Side-chain changes in an antibody Fv modelled against a DUF1905 protein

The target was a bacterial DUF1905 domain-containing protein: MDDATWTFDAELWRDGAWHFVTVPDDVSDEVEERFGPTAAGFGSVRVEVTVGATTWRTSVFPSAQQRAYALPVKKPVRTAEGLDEGGTASFTLRVLAH

The starting Fv, numbered sequentially along each chain, was: VH: QVQLQESGPGLVKPSETLSLTCTVSGFITDYWEMHWVRQAPGKGLEWLGVIMDEGLALYNTPFTSRLTISVDTSKNQFSLKLSSVTAADTAVYYCARDGDTNDVHWGQGTLVTVSS VL: EIVLTQSPDFQSVTPKEKVTITCRASQSIRNNLHWYQQKPDQSPKLLIKHASYKASGIPSRFSGSGSGTDFTLTINSLEAEDAATYYCQQSDILPVTFGQGTKLEIK

Structure prediction before any mutation:
């Protein structure tokens, strides 16, 4: 069974009111290679993400500044898991697109 | 079938705020992204930004100080506000949705003219 | 920001001829290059996604090729209805950018 799931450690960074983690280069490259061709024409990939006890769905976007996918981490998730800018956590990412 | 329709005033005076709405018929999903793209008369396409569920918006760099993209999920409406407009903001404005069918759905566009 | 440069800007072509339009990216965008067709007073219509995959309902005369920085849209046997402006668009890195367009007219 093809398992489109990765786990990685990442640090939260902030751009304005929004918080993100960078999907590591190796995971970003694999996601792009396997699922980029099935993405819509604007480049986002739909994902389900787990951190701690919290699971939610969102999209990852290609980021020029990060040269990788950026994963937005919304405030309800940050509040539930005690995550702040500069904090590091383990994220499990599952691609939903196909 | 998802349909997108842009609407707005058509004419906006310089220095004022351009305000547009994109209405999505039959659209209810847990996760979505809505893009705004504009095209000045006789010119090419320019991406303005995107909004995702829960209101996360990302903007093209030249517009970060003037552009707000928002959503009202209770009305299936996406909004664009561009402040301090000049004649350079005259364009046809499109909303476009990345589709779950491997296609991009575009609205028909609405012309906004910035003139005294 | 990634600049996409199309060639030619304008081409007048005879029906049934083969037409080639190119798009060059300022840096590698892998296969994340898409082609749109836009007729006067209409919204853009997706033709080719990810360099070479035809969108739904697109006639077989349209094809795309290339990777990295150099991409080509080909119309193998031009029809009168293909008179339009064609744009390439990249999705490799935000912000999304478009080429300047190539206008095709029928002789």
């Amino acid at each position: 069974m093809d398992d489109a799931t990765w786990t990685f450690d990442a640090e939260l960074w902030r751009d304005g009111a929004w918080h993100f983690v960078t999907v590591p280069d190796d995971v970003s490259d694999e996601v792009e290679e396997r699922f980029g061709p099935t993405a819509a024409g604007f480049g986002s990939v739909r994902v389900e993400v787990t951190v701690g006890a919290t699971t939610w769905r969102t999209s990852v976007f290609p980021s020029a500044q990060q040269r990788a996918y950026a994963l937005p981490v919304k405030k309800p998730v940050r509040t539930a898991e005690g995550l702040d800018e500069g904090g590091t956590a383990s994220f499990t990412l599952r691609v939903l697109a196909h | 079938q998802v349909q997108l329709q842009e609407s707005g005033p058509g004419l906006v005076k310089p220095s004022e705020t351009l305000s547009l709405t994109c209405t999505v018929s039959g659209f209810i999903t847990d996760y979505w992204e809505m893009h705004w793209v504009r095209q000045a008369p006789g010119k090419g396409l320019e991406w303005l930004g995107v909004i995702m569920d829960e209101g996360l918006a990302l903007y093209n760099t030249p517009f970060t100080s003037r552009l707000t993209i928002s959503v009202d999920t209770s009305k299936n409406q996406f909004s664009l506000k561009l402040s301090s407009v000049t004649a350079a903001d005259t364009a046809v404005y499109y909303c476009a949705r990345d589709g779950d069918t491997n296609d991009v759905h575009w609205g028909q566009g609405t012309l906004v003219t910035v003139s005294s | 920001e990634i600049v996409l440069t199309q060639s030619p800007d304008f081409q007048s072509v005879t029906p049934k001829e083969k037409v080639t339009i190119t798009c060059r990216a300022s840096q590698s965008i892998r296969n994340n290059l898409h082609w749109y067709q836009q007729k006067p007073d209409q919204s853009p219509k997706l033709l080719i996604k990810h360099a070479s995959y035809k969108a739904s309902g697109i006639p077989s005369r349209f094809s795309g090729s290339g990777s990295g920085t150099d991409f080509t849209l080909t119309i193998n046997s031009l029809e009168a209805e293909d008179a339009a402006t064609y744009y390439c668009q990249q999705s490799d890195i935000l912000p999304v950018t478009f080429g300047q367009g190539t206008k095709l007219e029928i002789k």

All structures were computed, and every statement about binding reflects a prediction for the modelled interface rather than a measurement.

Design 1 made two changes to the starting baseline, VL R30H and VL V96M. VL Arg30 had rested against target Glu32, and VL Val96 against target Phe42. Predicted binding was much weaker, and neither change was kept. The complex could not be modelled reliably, so the new contacts were unknown. Losing a positive charge beside Glu32 or crowding Phe42 could each have been responsible.

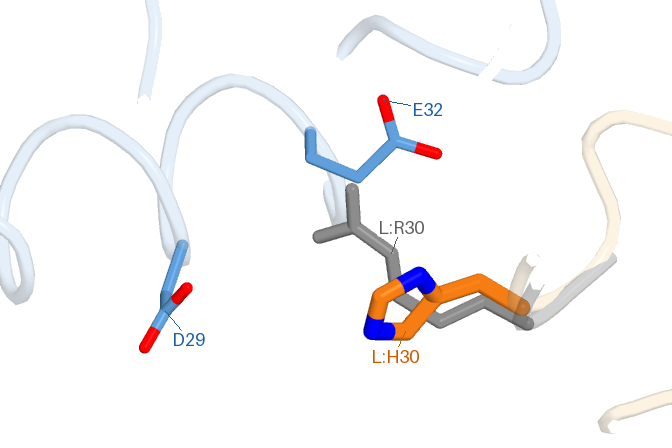
VL R30H is overlaid on the earlier pose near target Asp29 and Glu32, with the old side chain gray, the new one orange and target residues blue. Only one of the repeated predictions is pictured each time, with dashes for its possible hydrogen bonds; some don't hold up in repeat predictions, and the text doesn't count them.

Design 2 combined VH E54R with VL R30V. VH Glu54 had formed a salt bridge with target Lys74, while VL Arg30 lay against target Glu32. The pair scored far below the baseline and was dropped. No dependable binding geometry emerged. Arginine might be repelled by Lys74, and valine cannot complement the charge of Glu32, but the two effects were not separated.

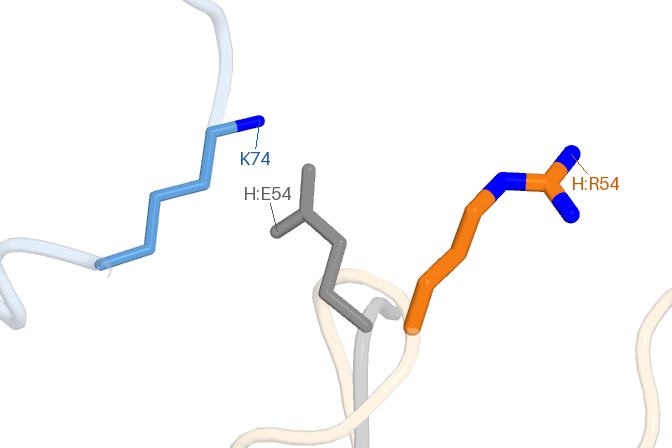
VH E54R is shown with target Lys74.

Design 3 carried VH A57T and VH D98E. VH Ala57 had only grazed target Trp18, and VH Asp98 had contacted target Ala40 and Phe42. The calculation had no clear preference, so the baseline stood. The threonine remained marginal, while the glutamate kept both contacts and added a hydrogen bond to the Phe42 backbone. VL His50 lost its bond to the backbone of target Pro37, possibly offsetting that addition.

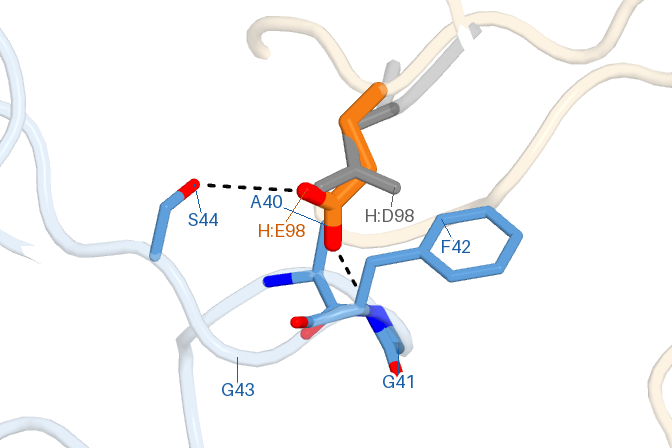
VH D98E is shown beside the target loop from Ala40 to Ser44.

Design 4 introduced VH E54D and VH L56F. VH Glu54 had paired with target Lys74, and VH Leu56 had sat against target Trp18, Phe20 and Pro72. This design was favored by the calculation and became the baseline. VH Phe56 retained the leucine's partners and also reached target Phe61, whereas the shorter VH Asp54 made only glancing contact with Trp18 and Lys74. A ring plausibly filled this aromatic patch more fully, although neither change was tested alone.

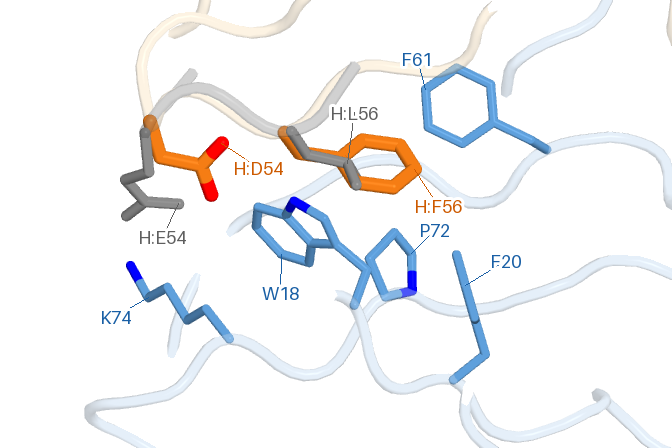
VH L56F and E54D are shown with target Trp18, Phe20, Phe61, Pro72 and Lys74.

Design 5 made the changes VH M52T and VH F56Y, both in CDR-H2. VH Met52 had touched target Thr58, Ser59 and Phe61, and VH Phe56 had occupied the aromatic patch. Predicted binding was weaker, and the baseline was retained. The threonine touched only Phe61, while the tyrosine kept the ring's partners. Elsewhere, hydrogen bonds formed to target Arg46 and Ser59, and one to target Arg67 was lost. Reduced packing by threonine, or a hydroxyl in nonpolar surroundings, may have been the cost.

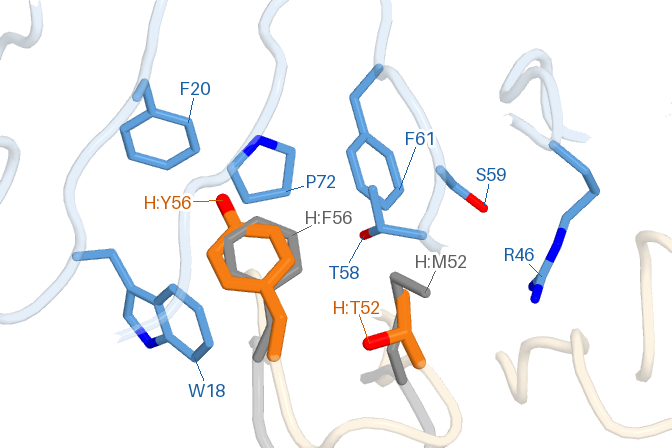
VH F56Y and M52T are shown with target residues including Trp18, Phe20, Thr58, Ser59 and Phe61.

Design 6 paired VL Y53I with VL L94W. VL Tyr53 had no consistent target contact, and VL Leu94, in CDR-L3, had leaned on target Phe61. The design scored above the baseline, and both changes were carried forward. VL Trp94 lay against target Ser44, Phe61 and Pro62, hydrogen-bonded to the Phe42 backbone, and made a main-chain bond with Pro62. VH Val50 and Met52 gave up contact with Phe61, and at target Thr58 a hydrogen bond from VH Asp54 replaced packing by VH Met52. Since VL Ile53 also lacked a steady partner, the broad indole with its hydrogen-bond donor was the likelier contributor, though it was not isolated.

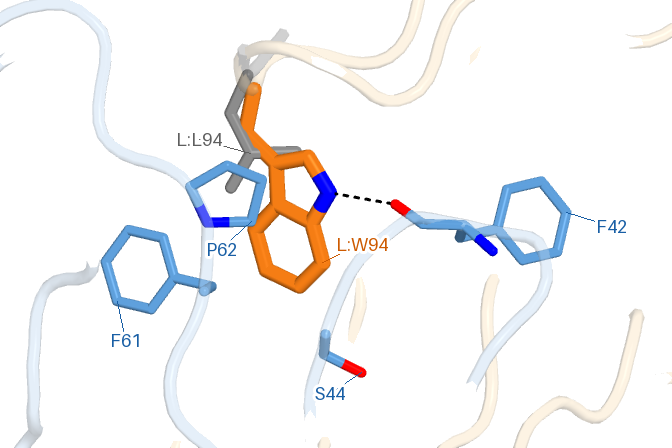
VL L94W is shown with target Phe42, Ser44, Phe61 and Pro62.

Design 7 placed VH G99D in CDR-H3, where the glycine had made no lasting contact with the target. Predicted binding was essentially unchanged, and glycine stayed. The aspartate found no partner either, which probably explained the indifference.

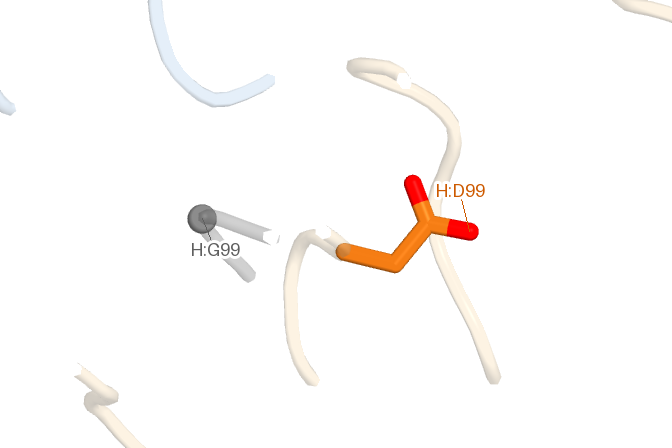
VH G99D is shown with the earlier binder overlaid on the new pose and no target residue near enough to draw.

Design 8 tested VH H35M alone. VH His35, in CDR-H1, was among the side chains surrounding target Phe42. The change was disfavored by the calculation and discarded. Methionine still touched Phe42, so the contacts did not explain the result. The histidine's flat shape or polar nitrogens may help to organize this pocket.

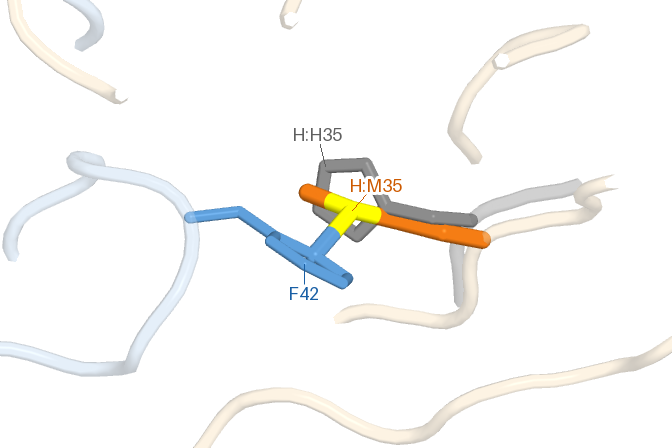
VH H35M is shown with target Phe42.

Design 9 combined VH Y31F and VH M52D. VH Tyr31 had lain against target Arg46, and VH Met52 by then touched only target Ser59. It scored about level with the baseline and was not adopted. VH Phe31 contacted target Arg46 and Arg57, and VH Asp52 and Asp54 both formed salt bridges with target Lys74, but the hydrogen bond from VH Asp54 to target Thr58 disappeared. That loss, or the cost of bringing two carboxylates together, may have balanced the new pairings.

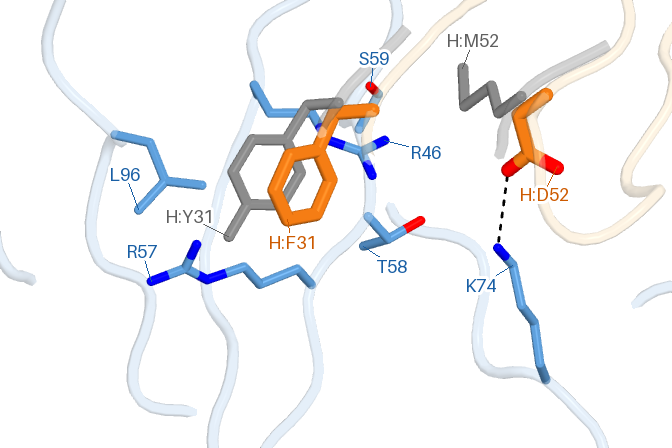
VH Y31F and M52D are shown with target residues including Arg46, Arg57, Thr58, Ser59 and Lys74.

Design 10 joined VH M52D to VH F56Y, replacing the methionine on target Ser59 and the phenylalanine on target Trp18, Phe20, Phe61 and Pro72. The calculation strongly disfavored this combination, leaving the baseline in place. VH Asp52 merely brushed target Thr58, and VH Tyr56 lost Phe20 and Phe61. VH Asp54 again traded its Thr58 bond for a salt bridge with target Lys74. Because M52D had been tolerated alongside Y31F, and design 5 also contained F56Y, the tyrosine hydroxyl was the main suspect.

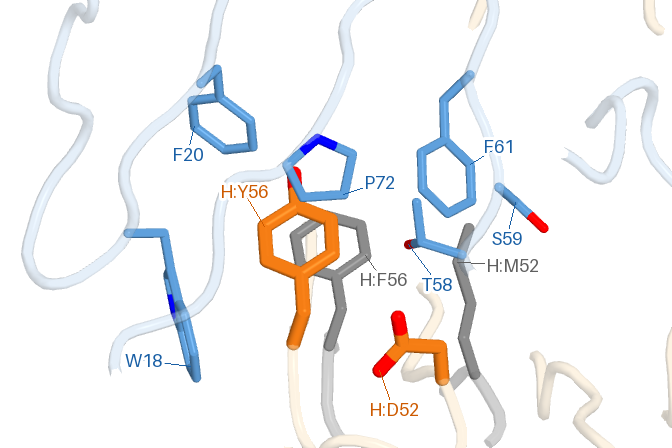
VH F56Y and M52D are shown with target Trp18, Phe20, Thr58, Ser59, Phe61 and Pro72.

Design 11 made the single change VH M52N, at the methionine that touched target Ser59. Predicted binding was stronger, and this became the baseline. VH Asn52 hydrogen-bonded to target Thr58, and VH Asp54 gained a salt bridge with target Lys74 while keeping its own Thr58 bond. A neutral amide seemed to suit this polar stretch of strand, making a bond that neither threonine nor aspartate had made, without adding charge beside VH Asp54.

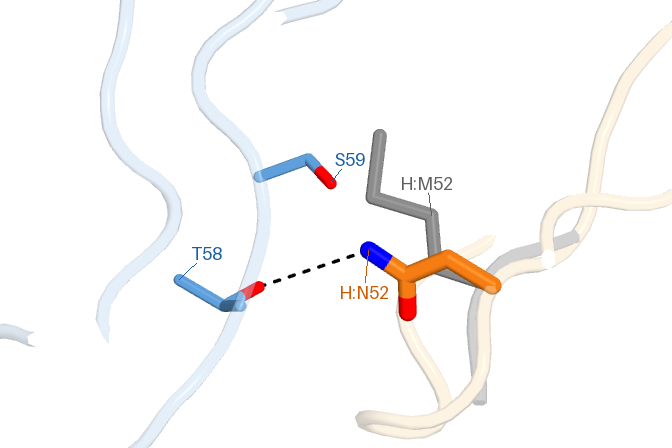
VH M52N is shown with target Thr58 and Ser59.

Design 12 introduced VL I93F in CDR-L3, where isoleucine had contacted target Ala64. It was neither favored nor disfavored, and isoleucine was retained. The ring spread across target Pro62, Ser63, Ala64 and Arg67, and VL Trp94 gained a main-chain bond with Ala64. Why the broader contact brought no predicted benefit was unclear.

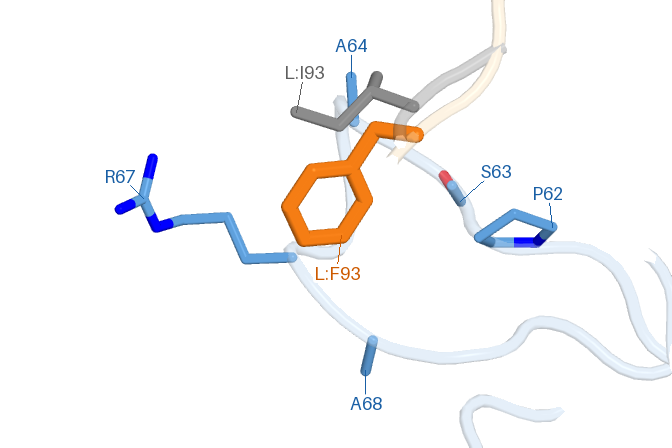
VL I93F is shown with target Pro62, Ser63, Ala64, Arg67 and Ala68.

Design 13 carried VH D100E, at a CDR-H3 aspartate with no stable target partner. The result scored about the same as the baseline, which was kept. The glutamate just reached target His98, and VL Trp94 picked up contact with target Phe42. Lengthening a peripheral side chain without altering its charge presumably mattered little.

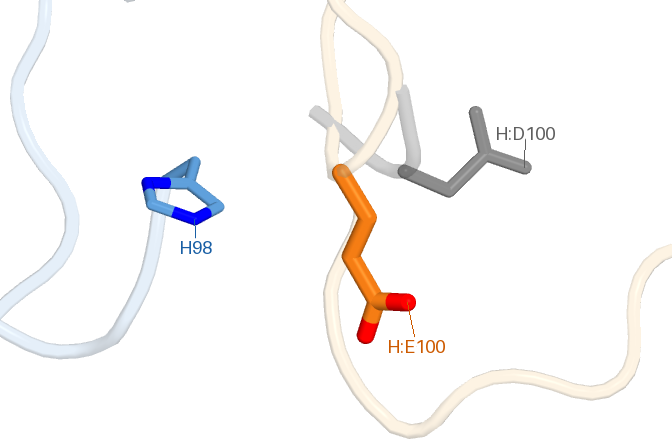
VH D100E is shown with target His98.

Design 14 tested VH A96M at the base of CDR-H3, where alanine had touched target Phe42. Predicted binding hardly moved, and the change was not kept. Methionine maintained the contact, and VH Val37 and Trp47 now met Phe42 too, while VH Val104 shifted from it to target Ala40. The pocket apparently accommodated the bulk by rearranging, without a net gain.

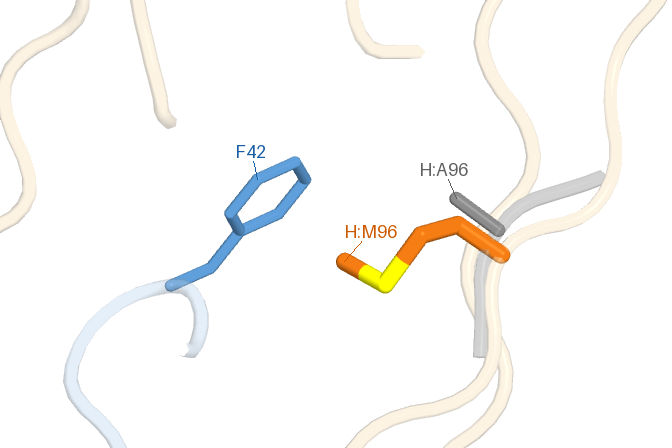
VH A96M is shown with target Phe42.

Design 15 combined VH E33N with VL R30Y. VH Glu33 had hydrogen-bonded to target Ser44, and VL Arg30 had rested on target Glu32, near the like charge of target Arg67. It scored far below the baseline and was set aside. VH Asn33 preserved the Ser44 bond, VL Tyr30 contacted Arg67 instead of Glu32, and VH Asp54 lost its packing against target Thr58. Together with designs 1 and 2, this suggested that arginine near Glu32 mattered, although it was never replaced alone and E33N may have contributed.

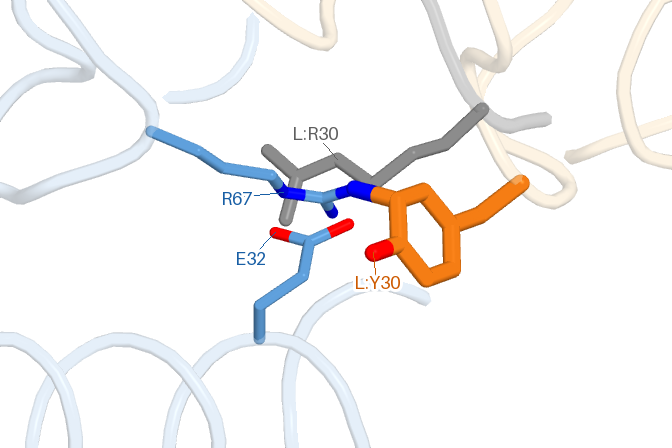
VL R30Y is shown with target Glu32 and Arg67.

The best design overall was design 11, which scored far above the starting Fv and carried VH M52N, E54D and L56F with VL Y53I and L94W. Its sequence was: VH: QVQLQESGPGLVKPSETLSLTCTVSGFITDYWEMHWVRQAPGKGLEWLGVINDDGFALYNTPFTSRLTISVDTSKNQFSLKLSSVTAADTAVYYCARDGDTNDVHWGQGTLVTVSS VL: EIVLTQSPDFQSVTPKEKVTITCRASQSIRNNLHWYQQKPDQSPKLLIKHASIKASGIPSRFSGSGSGTDFTLTINSLEAEDAATYYCQQSDIWPVTFGQGTKLEIK

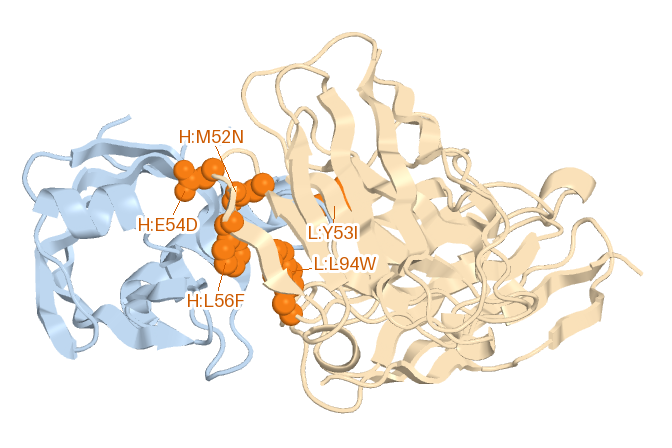
The final complex is shown with the target pale blue, the binder pale orange and side chains that differ from the start as orange spheres.

Taken together, the predictions favored a binder that enclosed target Phe42 between VH His35, Ala96, Asp98 and Val104 and VL Gln89, Ser91 and Val96. Histidine was preferred to methionine at VH 35, and longer side chains at VH 96 and 98 brought no evident gain. Around target Phe61, the favored designs carried aromatic rings, each introduced alongside another change: phenylalanine at VH 56, which also covered target Trp18, Phe20 and Pro72, and tryptophan at VL 94, which combined packing with hydrogen bonds to the target backbone.

At the polar margins, the predictions favored a neutral amide at VH 52 for target Thr58, and the best design retained an acid at VH 54 for target Lys74, glutamate at VH 33 for target Ser44 and arginine at VL 30 for target Glu32. On the evidence of paired changes, they argued against tyrosine at VH 56, a positive charge at VH 54 and removal of VL Arg30. Extra contact at VL 93 and acidic changes at VH 99 and 100 left predicted binding about where it was.